User: The target is a PilZ domain-containing protein from Bacillaceae.

Target sequence: MRYKREEAFRFQFRTPLEATVKIIHLNRKKQETPSFPAAIMDISPNGTKFKSPMDIAIDENQYLMEISFNLDEKSIRMLGEPVWKKSVGSHSIYGFNGLEDEQTRCEIIQALKEYSKKLYHDLKTKQ

Starting minibinder: MSEAQREKLKELIDDFIQKIQDLLKYLEQQAAEGRLTEAIVRKIFEFMRQSKEFFLEEVEKLQ

This is the structural model for those sequences.
């Protein structure tokens, strides 16, 4: 009997993390495949929630994207798909599902552990 | 098949080929960087299949 996988640990950033999104593929002929800026609001080993001023028509198209960012001095790239969108003023917030890639999961988990240690240390020294 | 339909078909074929080439280029880039995994290959082929299905649906609309 397989045990369910432990639910993904999700980390919210106080200051959203800078990232770049590259569109690898979409099913519409005439859209260019741009790279555009994004800010990661939270992250788990297999997904992110990010915001961007770029408006992407995810209701009409299937997109394959790569999101790139630095987390605790590690350069990470996550291939995946946007799965929902919410418009908020001049920006949109996207839910992004990454691949089940063990290497990327481990890199993210390790980087988050180190980042969390630095936050905890900072809190202790502030007191 | 009309001249307009032939032009539409050429556009659909060019679009399909470009999409496949873009997906293959991504695979080659991951392999060159030593980052190619089975999960990436499976996802890329999934999108190739989706692109083929879309192409066939659009071709049917020309008839």
């Amino acid at each position: 009997m397989r045990y369910k996988r432990e639910e993904a640990f999700r980390f919210q950033f106080r200051t959203p993390l800078e990232a770049t999104v590259k569109i690898i593929h979409l099913n519409r002929k005439k859209q260019e495949t741009p790279s555009f800026p994004a800010a990661i609001m939270d992250i788990s080993p297999n997904g992110t929630k990010f915001k961007s001023p770029m408006d992407i028509a995810i209701d009409e198209n299937q997109y394959l994207m790569e999101i790139s960012f630095n987390l605790d001095e590690k350069s990470i790239r996550m291939l995946g798909e946007p799965v929902w969108k919410k418009s908020v003023g001049s920006h949109s917030i996207y839910g992004f599902n990454g691949l089940e890639d063990e290497q990327t999961r481990c890199e993210i988990i390790q980087a988050l552990k180190e980042y969390s240690k630095k936050l905890y240390h900072d809190l202790k020294t502030k007191q | 098949m009309s001249e307009a339909q032939r032009e539409k078909l050429k556009e659909l074929i060019d679009d399909f080929i470009q999409k496949i080439q873009d997906l293959l280029k991504y695979l080659e880039q991951q392999a060159a960087e030593g980052r190619l995994t089975e999960a990436i290959v499976r996802k890329i082929f999934e999108f190739m299949r989706q692109s083929k299905e879309f192409f066939l649906e659009e071709v049917e609309k020309l008839q």

All structures and binding effects here are computed predictions, not experimental measurements.

What do the binder mutations Tyr26 to His and Phe47 to Tyr do?

Expert: They are expected to reduce affinity. Tyr26, on the binder's first helix, lies against the target's Ile24, Glu66 and Leu79 and hydrogen-bonds to Glu66; histidine reaches only Ile24. On the second helix, Tyr47 keeps phenylalanine's contacts and adds hydrogen bonds to the target's Glu81 and Tyr63 backbone. The losses at position 26 may outweigh those gains.

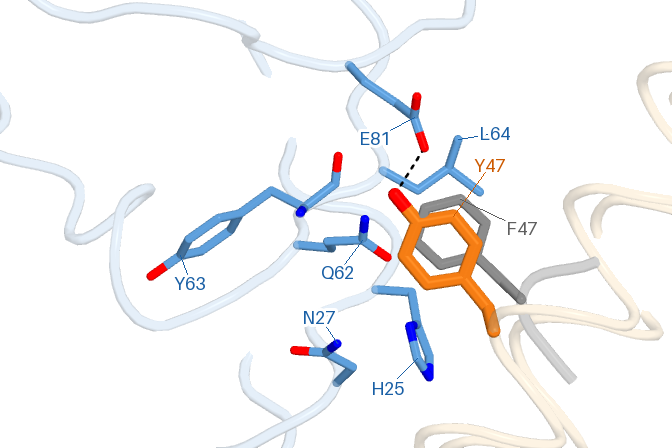
Phe47 to Tyr near target Tyr63 and Glu81, with the old side chain gray, the new orange and target residues blue. Here and below, any dashes link polar atoms that lie close in one sampled model; the text goes by what most predictions agree on, which may be fewer bonds.

User: What about Lys19 to Phe, Arg35 to Ala and Lys43 to Trp?

Expert: This mutant is expected to reduce affinity sharply, and has no reliable binding pose. Lys43 normally rests on the target's Leu64 and Leu99 and forms a salt bridge with Glu81. Tryptophan cannot supply that charge, though any of the mutations could be responsible.

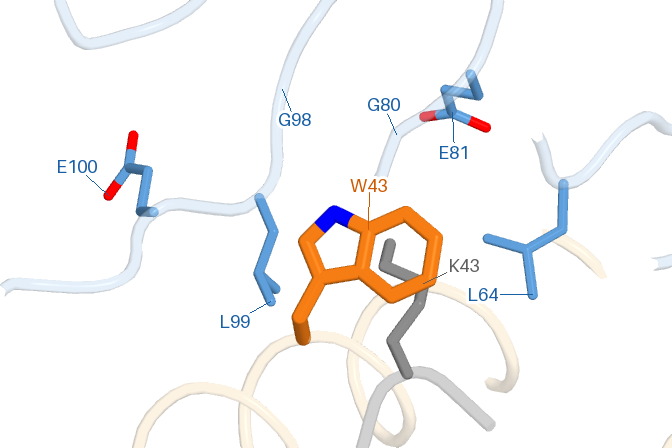
Lys43 to Trp near target Leu64, Glu81 and Leu99.

User: And Asp15 to Asn with Tyr26 to Phe?

Expert: Reduced affinity is expected. Position 15 has little target contact either way. Phe26 still meets the target's Ile24 and Leu79 but, lacking a hydroxyl, loses Glu66. Histidine loses that hydrogen bond too, suggesting it matters.

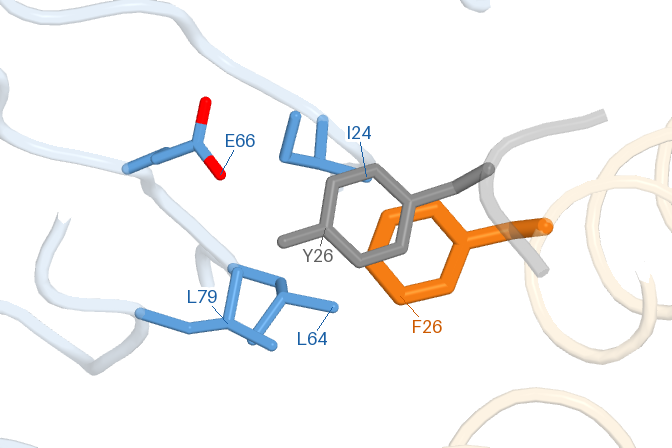
Tyr26 to Phe near target Ile24, Glu66 and Leu79.

User: How do Glu11 to Gln and Ala39 to Phe fare?

Expert: They are expected to reduce affinity greatly. Glu11 has no stable target contact, while Ala39, on the second helix, grazes the target's Leu99 and Glu100. A bulky ring might crowd that spot, but there is no dependable pose to show it.

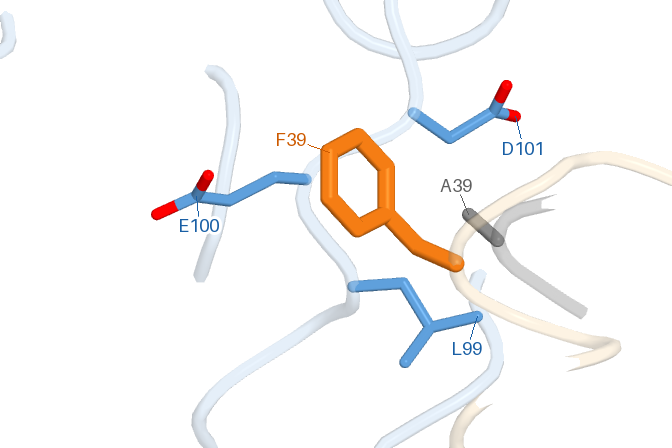
Ala39 to Phe, overlaid on the earlier pose, near target Leu99 and Glu100.

User: What about Leu23 to Ile and Lys43 to Leu?

Expert: A large reduction in affinity is expected, and the binder's placement becomes uncertain. Leu23, on the first helix, sits against the target's His25, where isoleucine's different branching may fit poorly. Leu43 remains able to make hydrophobic contacts but has no charge for the target's Glu81.

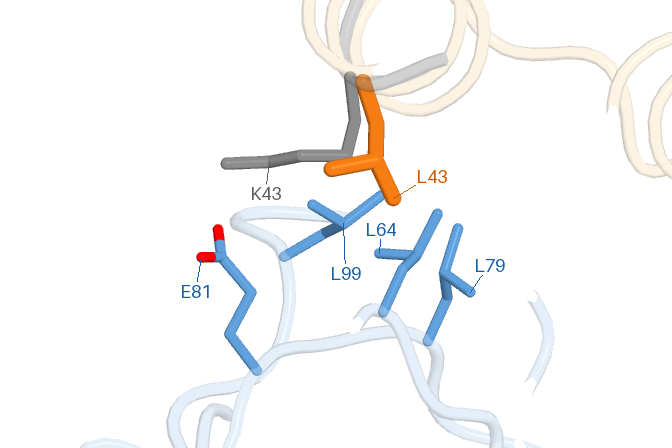
Lys43 to Leu, overlaid on the earlier pose, near target Leu64 and Glu81.

User: And Asp22 to Phe with Gln50 to Met?

Expert: This pair is expected to enhance affinity and becomes the running best. Asp22 only brushes the target's Ile24, whereas phenylalanine settles against Ile24 and Thr33. Met50 trades a hydrogen bond to the target's Gln62 for packing, and binder Thr37 gains a hydrogen bond to target Asp101. More buried nonpolar surface may explain the gain.

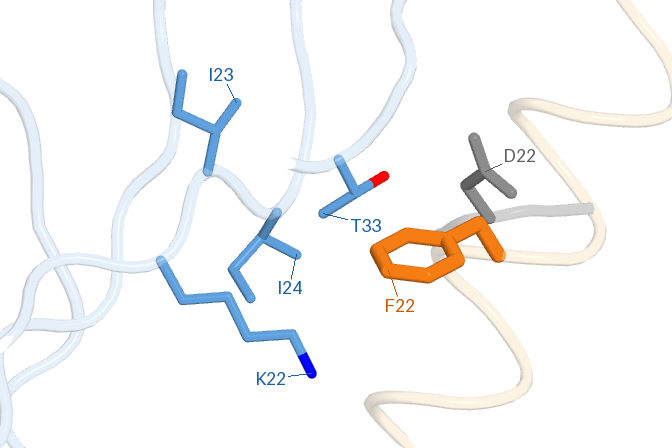
Asp22 to Phe near target Ile24 and Thr33.

User: From there, what do Gln29 to Ile, Ala39 to Val and Ser51 to Tyr do?

Expert: They are expected to reduce affinity severely, leaving no trustworthy pose. Gln29 and Ala39 hardly touch the target, but Ser51 hydrogen-bonds to its His25. Tyrosine may be too large there, although the cause is not isolated.

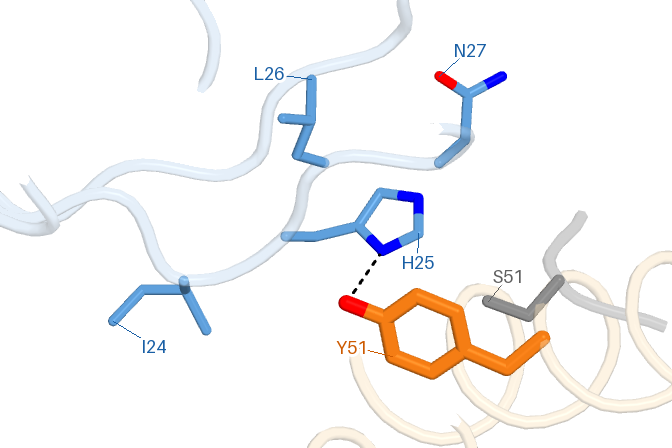
Ser51 to Tyr near target His25 and Asn27.

User: What about Lys19 to Asn and Met50 to Asn?

Expert: Affinity is expected to stay about the same, so the running best stands. Asn19 hydrogen-bonds to the target backbone at Leu26 instead of Asn27 and Lys29, and Asn50 adds a hydrogen bond to target Gln62. Binder Phe22 shifts from the target's Ile24 and Thr33 to Glu32. These exchanges may cancel.

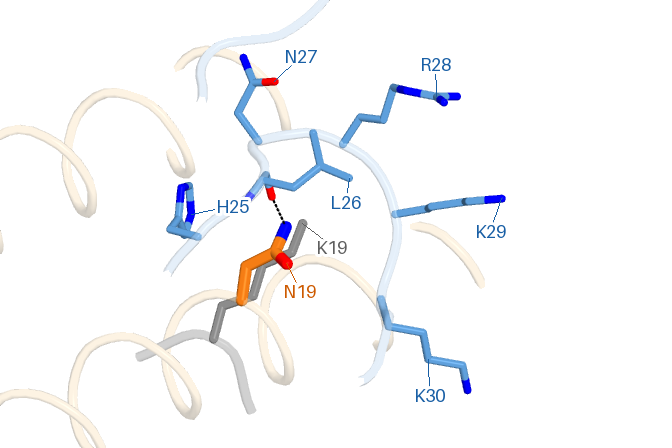
Lys19 to Asn near target Leu26, Asn27 and Lys29.

User: And Phe22 to Asn with Phe54 to Tyr?

Expert: Enhanced affinity is expected, making this the running best. Tyr54, on the second helix, stays against the target's loop residue Arg28 and adds a hydrogen bond to its backbone. The backbone of binder Ser51 also bonds to target Asn27. Asn22 gives up most of phenylalanine's packing, so that ring appears dispensable here.

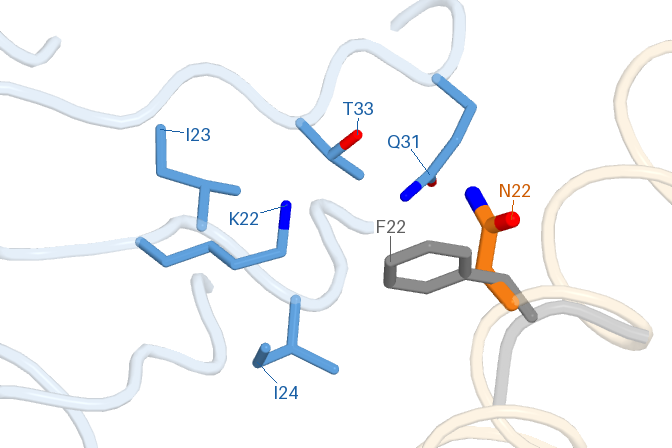
Phe22 to Asn near target Ile24, Gln31 and Thr33.

User: How about Asp15 to Asn, Lys19 to Gly and Ala39 to Pro?

Expert: Together they are expected to enhance affinity, and all join the running best. Asp15 already hydrogen-bonds to the target's Gln31 backbone; asparagine, which can both donate and accept, adds the Lys29 backbone and contact with Lys30. Gly19 gives up lysine's bonds to the target's Asn27 and Lys29 backbone, while Pro39 rests more fully on target Leu99 than alanine does. Asn15 makes no stable contact in the earlier mutant, so its role seems to depend on context.

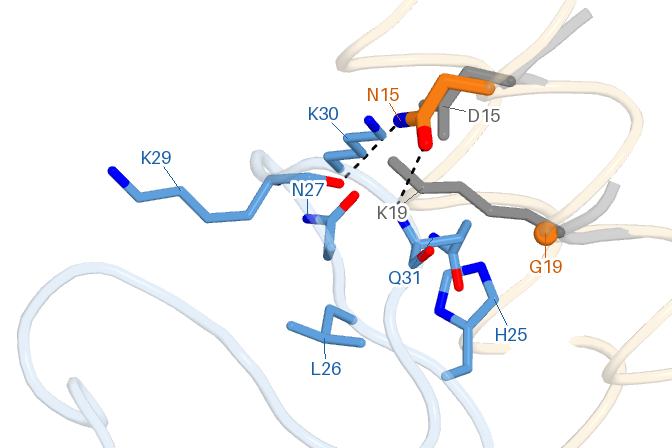
Lys19 to Gly and Asp15 to Asn near target Lys29, Lys30 and Gln31.

User: What do Leu23 to Val, Gln29 to Val and Ser51 to Arg do?

Expert: They are expected to reduce affinity substantially. Val23 keeps contact with target His25, and Val29 just reaches target Arg77. Arg51 goes beyond serine's light contact, lying against His25 and bonding to the target's Leu26 backbone. However, binder Asn15 loses its backbone bonds and Gln18 leaves target Gln31, suggesting a disturbed fit along that loop.

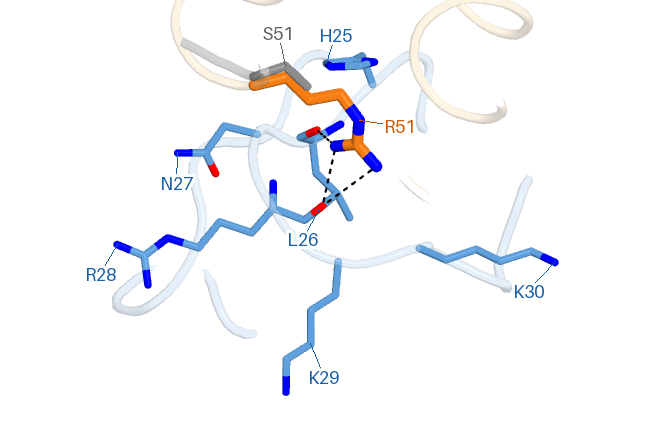
Ser51 to Arg near target His25 and Leu26.

User: And Leu23 to Ala, Phe47 to Ile and Tyr54 to Pro?

Expert: A steep reduction in affinity is expected. Ala23 scarcely reaches target His25. Ile47 retains the target's His25 and Leu64 but loses Gln62, Tyr63 and Glu81. Pro54 loses the bond to target Arg28 and may distort its own helix, while binder Asn15 again loses its backbone bonds. The smaller side chains probably leave the interface underfilled.

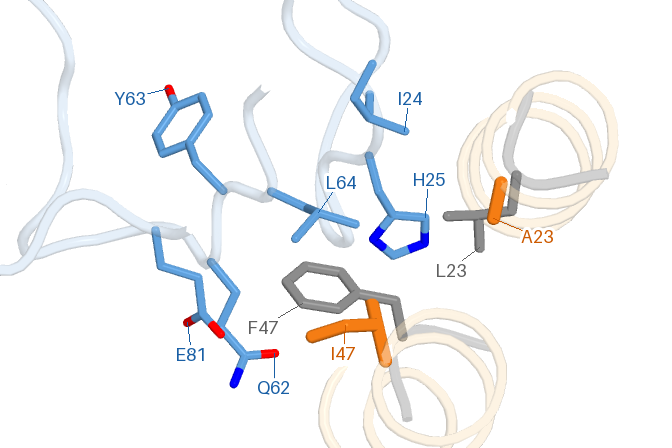
Phe47 to Ile and Leu23 to Ala near target His25, Gln62 and Leu64.

User: What about Lys43 to Gln with Tyr54 to Met?

Expert: This mutant is expected to reduce affinity greatly and cannot be placed with confidence. Neutral glutamine cannot form the salt bridge to target Glu81, and methionine lacks a hydroxyl to offer the target's Arg28 backbone. Either loss could contribute.

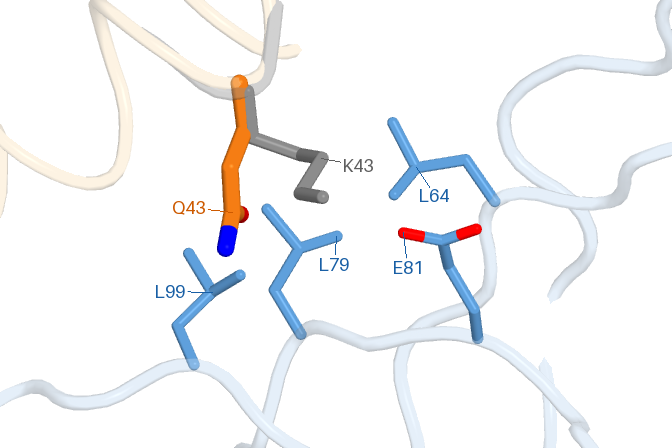
Lys43 to Gln, overlaid on the earlier pose, near target Glu81 and Leu99.

User: How do Leu23 to Tyr and Glu57 to Asp fare?

Expert: Strongly reduced affinity is expected. Tyr23 touches the target's Ile24 as well as His25, but the shorter Asp57 loses glutamate's salt bridge to target Arg28. Binder Asn15 also loses its bond to target Gln31, and Pro39 leaves target Leu99, perhaps because the larger ring shifts the binder.

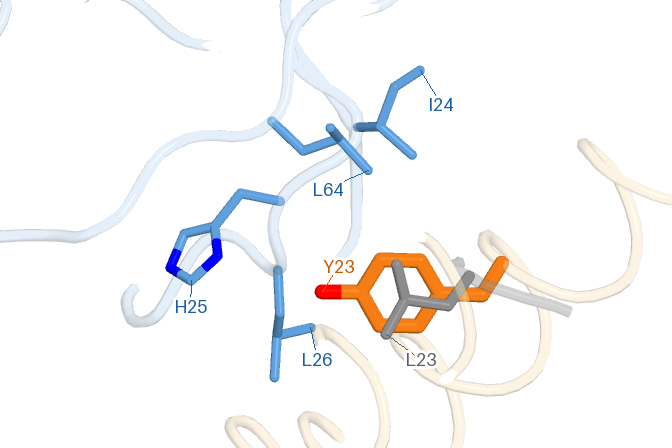
Leu23 to Tyr near target Ile24 and His25.

User: And Leu23 to Gln with Lys43 to Gln?

Expert: They are expected to reduce affinity sharply, and no reliable pose emerges. A polar amide replaces the hydrophobic group facing target His25, and the charge facing target Glu81 disappears. Both are plausible causes.

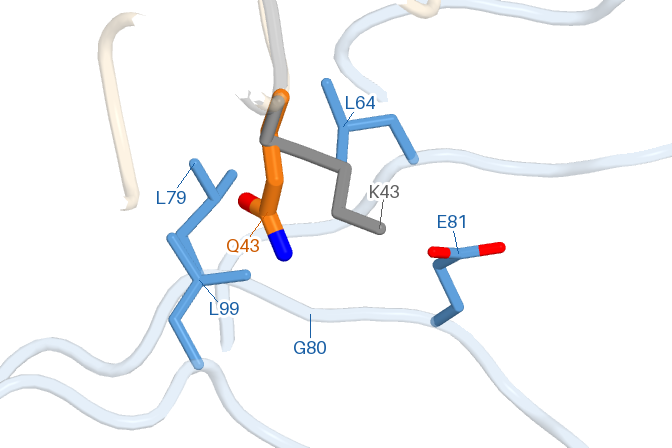
Lys43 to Gln, overlaid on the earlier pose, near target Leu64 and Glu81.

User: What about Asn22 to His, Lys43 to Arg and Met50 to Asn?

Expert: A large reduction in affinity is expected. His22 makes fuller contact with the target's Gln31 and Thr33, and Asn50 swaps packing for a hydrogen bond to target Gln62. Arg43 keeps the target's Glu81 and Leu99 but loses Leu64, and binder Asn15 loses its backbone bonds. Preserving the salt bridge is apparently not enough.

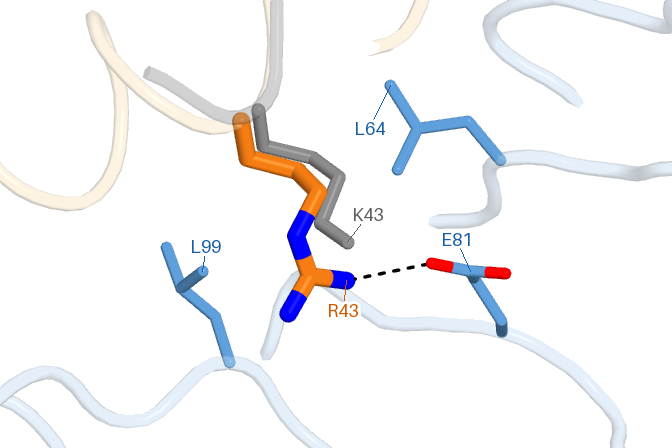
Lys43 to Arg near target Leu64, Glu81 and Leu99.

User: Which design is best overall, and what does this target want?

Expert: The best carries Asp15 to Asn, Lys19 to Gly, Asp22 to Asn, Ala39 to Pro, Gln50 to Met and Phe54 to Tyr, which together are expected to enhance affinity greatly over the start.

Its sequence: MSEAQREKLKELIDNFIQGIQNLLKYLEQQAAEGRLTEPIVRKIFEFMRMSKEYFLEEVEKLQ

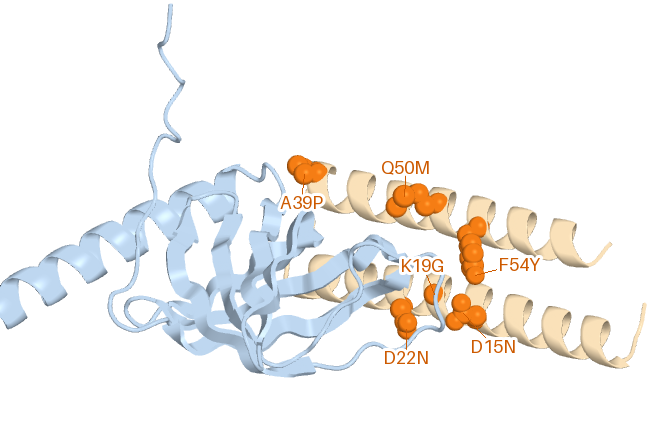
The final complex, with the target pale blue, the binder pale orange and changed side chains as orange spheres.

Because the mutations come in groups, individual preferences are inferences. Against the target's strands, the predictions favor binder Leu23 on His25, a broad aromatic ring at 47, and Tyr26 with its hydroxyl reaching Glu66. They also favor Lys43, whose hydrocarbon stem meets the target's Leu64 and Leu99 while its charge pairs with Glu81.

Along the target's Arg28 to Gln31 loop, they favor backbone hydrogen bonds from binder Asn15 and Tyr54, and an acid at 57 long enough to reach Arg28. Pro39 and Met50 add packing, while positions 19 and 22 tolerate varied side chains. The predictions disfavor replacing Leu23, Tyr26 or Lys43, putting large side chains at 39 or 51, and gaining local contacts at the expense of that loop's hydrogen bonds.